The starting design is a 65-residue minibinder that lays a short strand and two helices against its target, the small ribosomal subunit protein bS16c.

Target sequence: MVKLRLKRCGRKQRAVYRIVAIDVRSRREGKDLQKVGFYDPIKNQTYLNVPAILYFLEKGAQPTETVQDILKKAEVFKELRLNQPKFN

Starting design: SPVMVLNVPYDPDNLEGVARDAARQLLARLDEKYGPSPETTRAAQIIGAILLEGLRLAAEDADDD

Co-folded model of the target and the binder:
């Protein structure tokens, strides 16, 4: 099973946050499958490898339980297209 | 392939608003590139929530000293 998760990286007080795809069932690699983005709060920028993110989500990658809880509780993400028709 | 860069200001007084605006920026670009779909909508929601987690962690790190 592949998960998309956030990893804190960098030096003390200079942390950046990587977005990684990780295979939680394959222990032999012991490492992230792919870095698909990161957030740098010092530079106010987020970098996304969008084709890679879409690929892993299409293959069934799941967000972490923390992110799923945010999606349930933070109504701000439920209607990103407030002024557009829904599909299907 | 192409890396997308979003401007995501760190505003500790409005973390949810910043994350939502980033998710909306992303969704607009996904719609333009791939066409609107439930899959791209879900991707923008997930990435927005990941960014909100990151913003909250950054705010906690600043307070923790």
């Amino acid at each position: 099973m592949v998960k998309l998760r956030l990893k804190r990286c960098g030096r003390k007080q200079r942390a950046v946050y990587r977005i990684v795809a990780i295979d939680v069932r394959s222990r032999r690699e012991g490492k992230d499958l792919q870095k698909v983005g990161f957030y740098d709060p010092i530079k106010n920028q987020t970098y996304l490898n969008v084709p890679a993110i879409l690929y892993f989500l299409e293959k069934g990658a799941q967000p972490t339980e923390t992110v799923q809880d945010i999606l349930k509780k933070a109504e701000v993400f439920k209607e990103l297209r407030l002024n557009q028709p829904k599909f299907n | 392939s192409p890396v997308m860069v979003l401007n995501v200001p760190y505003d500790p007084d409005n973390l949810e608003g910043v994350a939502r605006d980033a998710a909306r920026q992303l969704l607009a670009r996904l719609d333009e590139k791939y066409g609107p779909s439930p899959e791209t909508t879900r991707a923008a929601q997930i990435i927005g929530a990941i960014l909100l987690e990151g913003l909250r962690l950054a705010a906690e790190d600043a307070d923790d000293d």

The binder's strand pairs with the target through backbone hydrogen bonds, Met4 to target Leu48 and Leu6 to target Thr46. Its first helix rests mainly on target Val76, Phe77 and Leu80. Its second crosses a largely hydrophobic surface that includes target Ile19, Val67 and Ile70, ending in a salt bridge from binder Asp61 to target Arg8. Every structure and binding effect described here is computed, not measured.

As a result of the first step, L6Q, L26V and L52Y together, predicted affinity drops. Binder Gln6 loses the leucine's backbone bond to target Thr46 and its packing against target Leu48, while binder Val26 only grazes that same Leu48. Binder Tyr52 adds target Ile70 to its Phe77 contact. A loosened strand pairing is a plausible cause, though no edit is isolated.

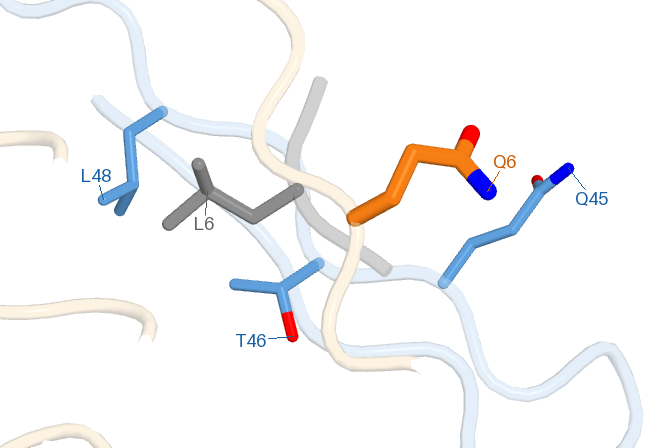
L6Q near target Gln45, Thr46 and Leu48, with the old side chain gray, the new one orange and target residues blue. Each close-up shows one of several predicted models, with close polar atoms joined by dashes; only those that persist from model to model count as bonds in the text.

Introduced together, V3M, T41V and D65Q improve the modelled affinity, and this design becomes the running best. In the binder's opening loop, Val3 touched only target Tyr47, whereas the longer methionine also reaches Leu48 and Asn49. Binder Val41 gives up the threonine's hydrogen bond to target Arg81, and binder position 65 still just brushes target Gln13.

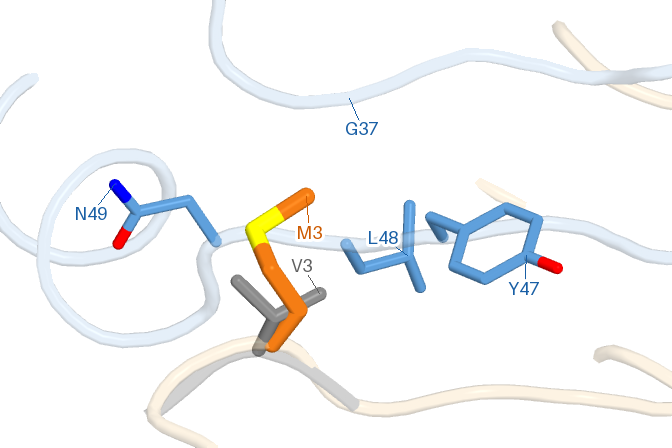
V3M beside target Tyr47, Leu48 and Asn49.

The outcome of Q45E is a predicted loss. In the second helix, binder Gln45 lies against target Phe77 and hydrogen-bonds to its backbone. Glutamate, lacking the amide's donor group, forms a salt bridge with target Arg81 instead, and binder Arg24 loses its hold on target Glu79, Leu80 and Leu82. The new charge pair apparently fails to compensate.

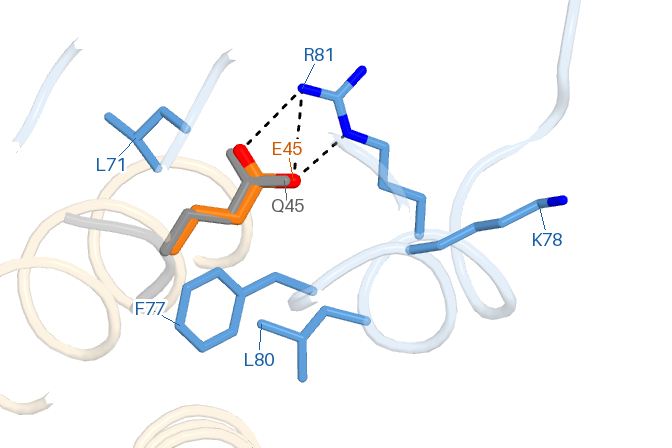
Q45E among target Phe77, Leu80 and Arg81.

The R42N variant is expected to bind about as well as the running best, and is not kept. Neither side chain at this second-helix position makes a lasting target contact, which fits the indifference.

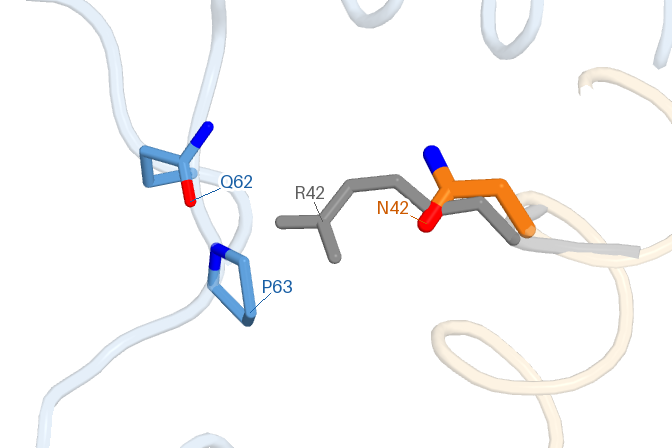
R42N near target Gln62 and Pro63.

With E53D, computed affinity falls. Binder Glu53, midway along the second helix, packs against target Leu6 and Thr66. Aspartate keeps the charge but is one methylene shorter and only skims target Thr66, Val67 and Ile70, so reach seems to matter here.

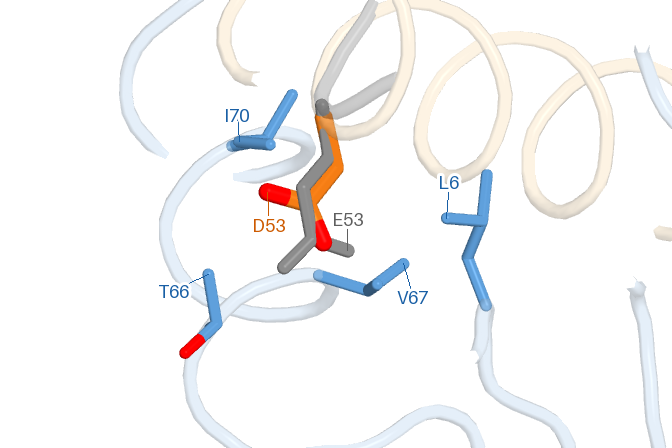
E53D with target Leu6, Thr66, Val67 and Ile70.

The reversion M3V compromises predicted affinity. Binder Val3 retreats to target Tyr47 alone, giving up Leu48 and Asn49. This isolates one of the second step's edits and indicates that the methionine, which stays, contributes in its own right.

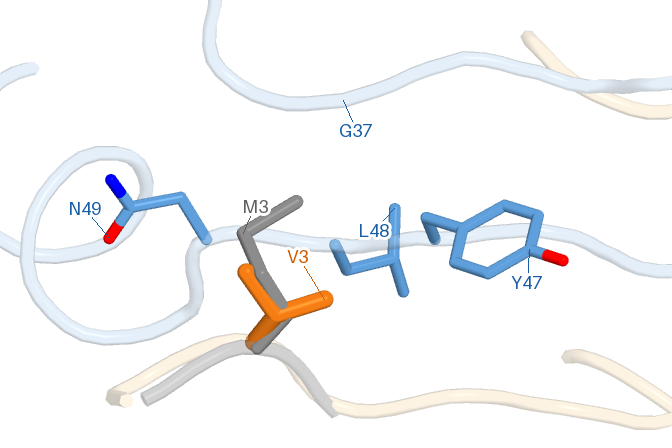
M3V beside target Tyr47, Leu48 and Asn49.

For Y10T, A49Q and A58K together, the modelled outcome is a large loss. The complex can no longer be placed reliably, so there are no new contacts to read. Binder Ala49 had nestled against target Ile70, Leu71 and Phe77, Ala58 against target Tyr17, and Tyr10 had bonded through its backbone to target Asn44. Long polar side chains may not fit where the alanines sat, but the blame cannot be divided.

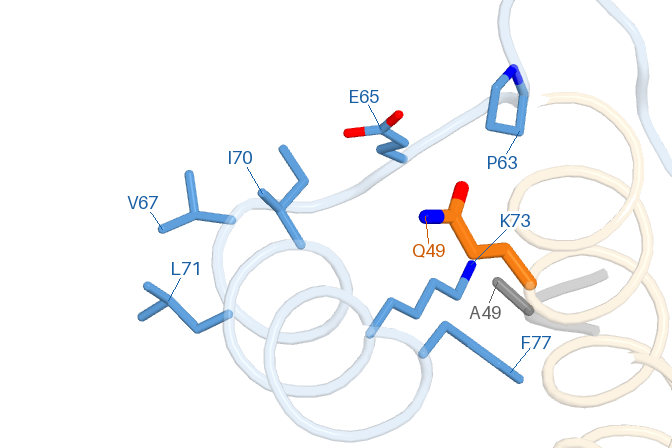
A49Q among target Val67, Ile70, Leu71 and Phe77.

The Y10L variant is predicted to bind better, and becomes the running best. This binder loop residue keeps its backbone bond to target Asn44. Nearby, binder Leu6 and Val8 now pack against target Thr46, and Val8 gains a backbone bond to target Tyr39. The benefit looks indirect, as though leucine lets the strand and loop settle closer.

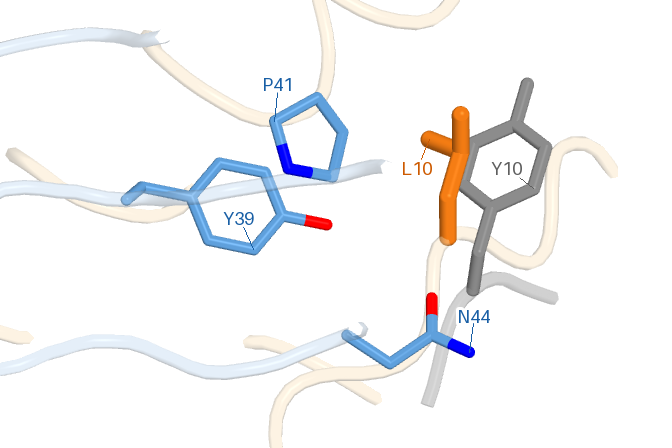
Y10L near target Tyr39, Pro41 and Asn44.

As a result of P2N, predicted affinity declines. Binder Pro2 has no stable contact at the chain's tip, and asparagine merely brushes target Leu48. Binder Ile50 also loses target Leu6, but the contacts offer no clear explanation.

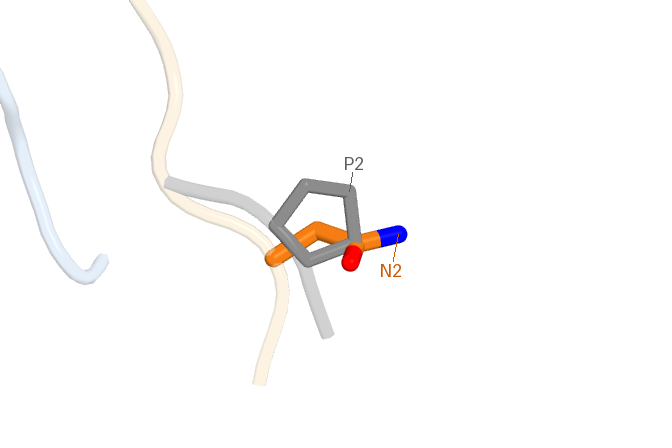
P2N, with no target residue close enough to be drawn.

Introduced into the current running best, Q45E leaves computed affinity about unchanged, and is not kept. The hydrogen bond to the backbone of target Phe77 goes again, and this time glutamate only grazes target Leu71, Phe77 and Leu80. The cost of losing that bond seems to depend on the surrounding design.

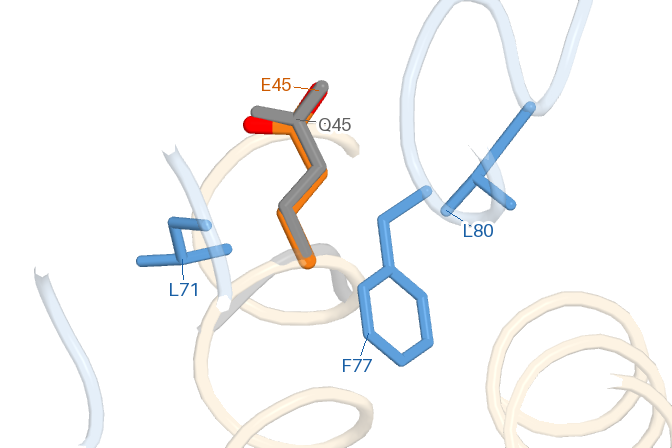
Q45E among target Leu71, Phe77 and Leu80.

The outcome of G48W is a large predicted loss. Binder Gly48, in the second helix, hardly meets target Phe77, while tryptophan packs against target Ile70, Ala74, Val76 and Phe77. However, binder Ala19 and Ala23 both lose Phe77. The indole likely wedges the first helix away, so its added contacts come at the expense of an existing fit.

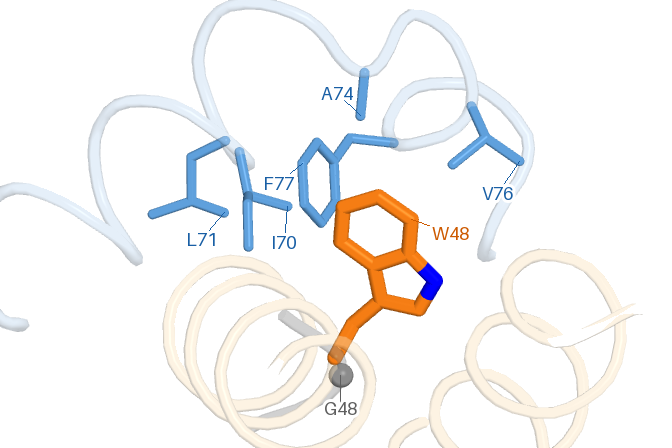
G48W against target Ile70, Ala74, Val76 and Phe77.

The variant with A19K, L26I and Q45R is predicted to bind far worse. In the first helix, binder Lys19 loses the alanine's close fit on target Phe77, and Ile26 loses target Leu48. Binder Arg45 keeps the hydrogen bond to Phe77's backbone and packs on Phe77 and Leu80, while the binder's strand sheds contacts with target Gln45 and Thr46. The first-helix edits are suspects, though neither is tested alone.

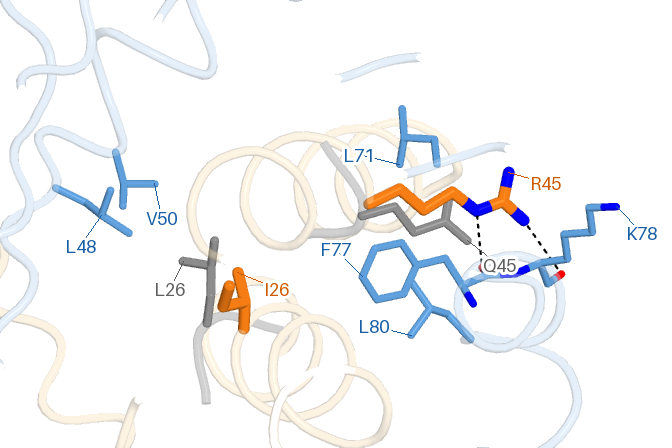
Q45R and L26I, with target Leu48, Val50, Phe77 and Leu80.

With P2N, I50L and L57M, modelled affinity is neither gained nor lost, and the running best stands. Binder Leu50 keeps target Val67 but trades target Leu6 and Ile19 for Arg5. Binder Met57 rests on target Tyr17 as leucine did, and Asn2 again brushes target Leu48. Since P2N alone gives a predicted loss, opposing effects could be hidden here.

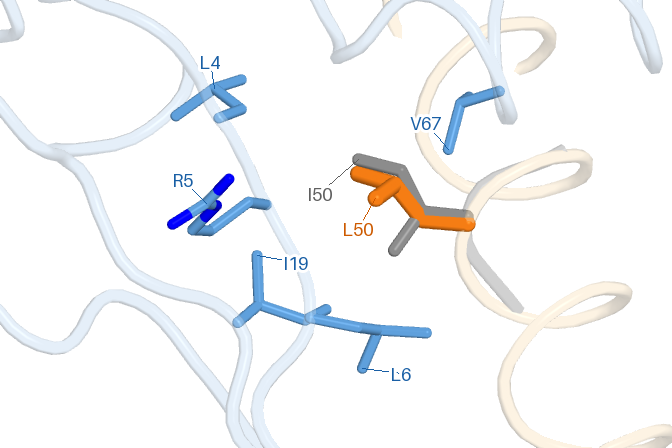
I50L among target Arg5, Leu6, Ile19 and Val67.

Introduced into the second helix, A44L weakens predicted affinity. Like the alanine, binder Leu44 scarcely reaches target Leu80. Binder Ala23 loses target Phe77, and Arg24 loses its bonds to the backbone of target Glu79 and Leu80. Despite some new packing along the second helix, the extra bulk seems to unseat the first.

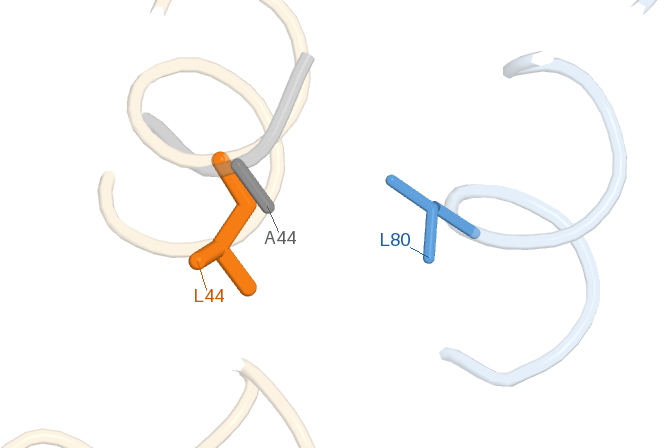
A44L next to target Leu80.

For L30D, Q45N and L55F together, the computed outcome is a large loss, with no dependable binding arrangement. Binder Leu30 had lightly touched target Val50 and Leu54, Gln45 had bonded to target Phe77, and Leu55 had packed on target Tyr39. A charge beside hydrophobic residues, a shorter amide or a bulkier ring could each be responsible.

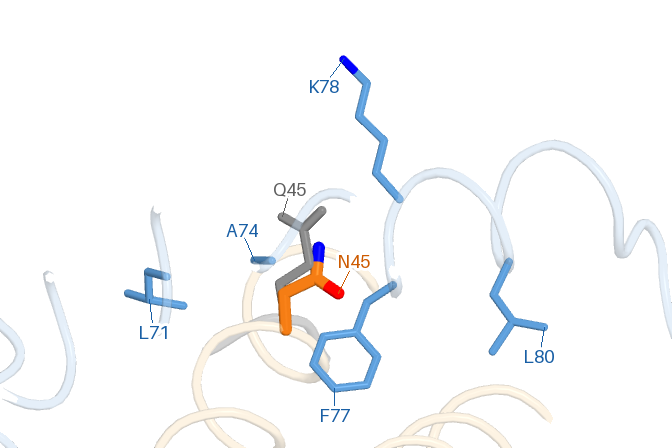
Q45N near target Leu71, Phe77 and Leu80.

The G54A variant is expected to bind better, and is carried forward. Binder Gly54 only skimmed target Leu6, whereas alanine's methyl packs against target Leu6, Tyr17 and Tyr39, and binder Ile50 gains target Leu4. The methyl appears to fill a small hollow, and alanine also generally steadies a helix.

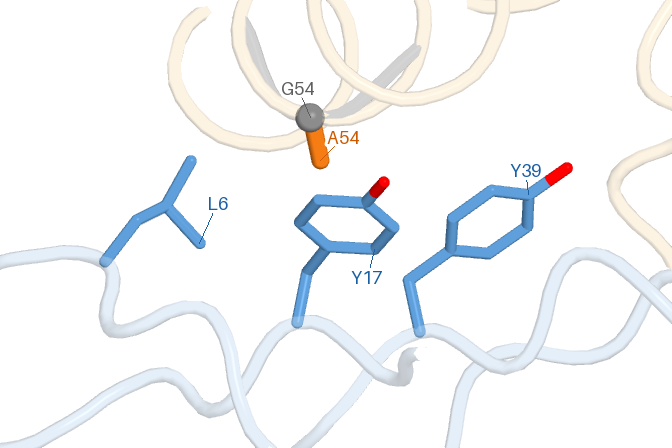
G54A against target Leu6, Tyr17 and Tyr39.

The best design overall carries V3M, Y10L, T41V, G54A and D65Q. It is predicted to bind far better than the start, with a confidently modelled interface.

Final design: SPMMVLNVPLDPDNLEGVARDAARQLLARLDEKYGPSPETVRAAQIIGAILLEALRLAAEDADDQ

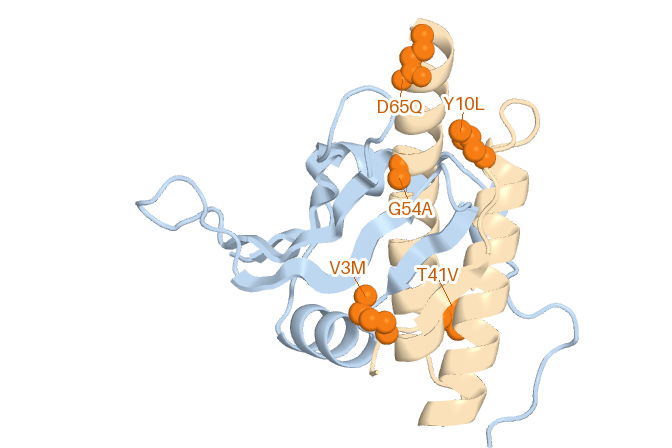
The whole final complex, target pale blue and binder pale orange, with side chains that differ from the start as orange spheres.

For this target, the predictions favor a binder that keeps its backbone paired with target Asn44, Thr46 and Leu48, supported by a long hydrophobic side chain at binder position 3 and leucine rather than tyrosine at 10. They favor a close fit around target Phe77, with small residues at binder positions 19, 23, 48 and 49, and glutamine as a reasonable choice at 45. Along the second helix, the best model has hydrophobic residues at 47, 50 and 55, glutamate's reach at 53 and alanine at 54. Salt bridges from binder Asp31 and Asp61 to target Arg81 and Arg8 persist, though neither is tested.

The predictions disfavor bulk at binder positions 44 and 48, aspartate at 53 and, less firmly, polar residues replacing hydrophobic contacts. Added size is favored where it fills a gap without displacing the contacts around it.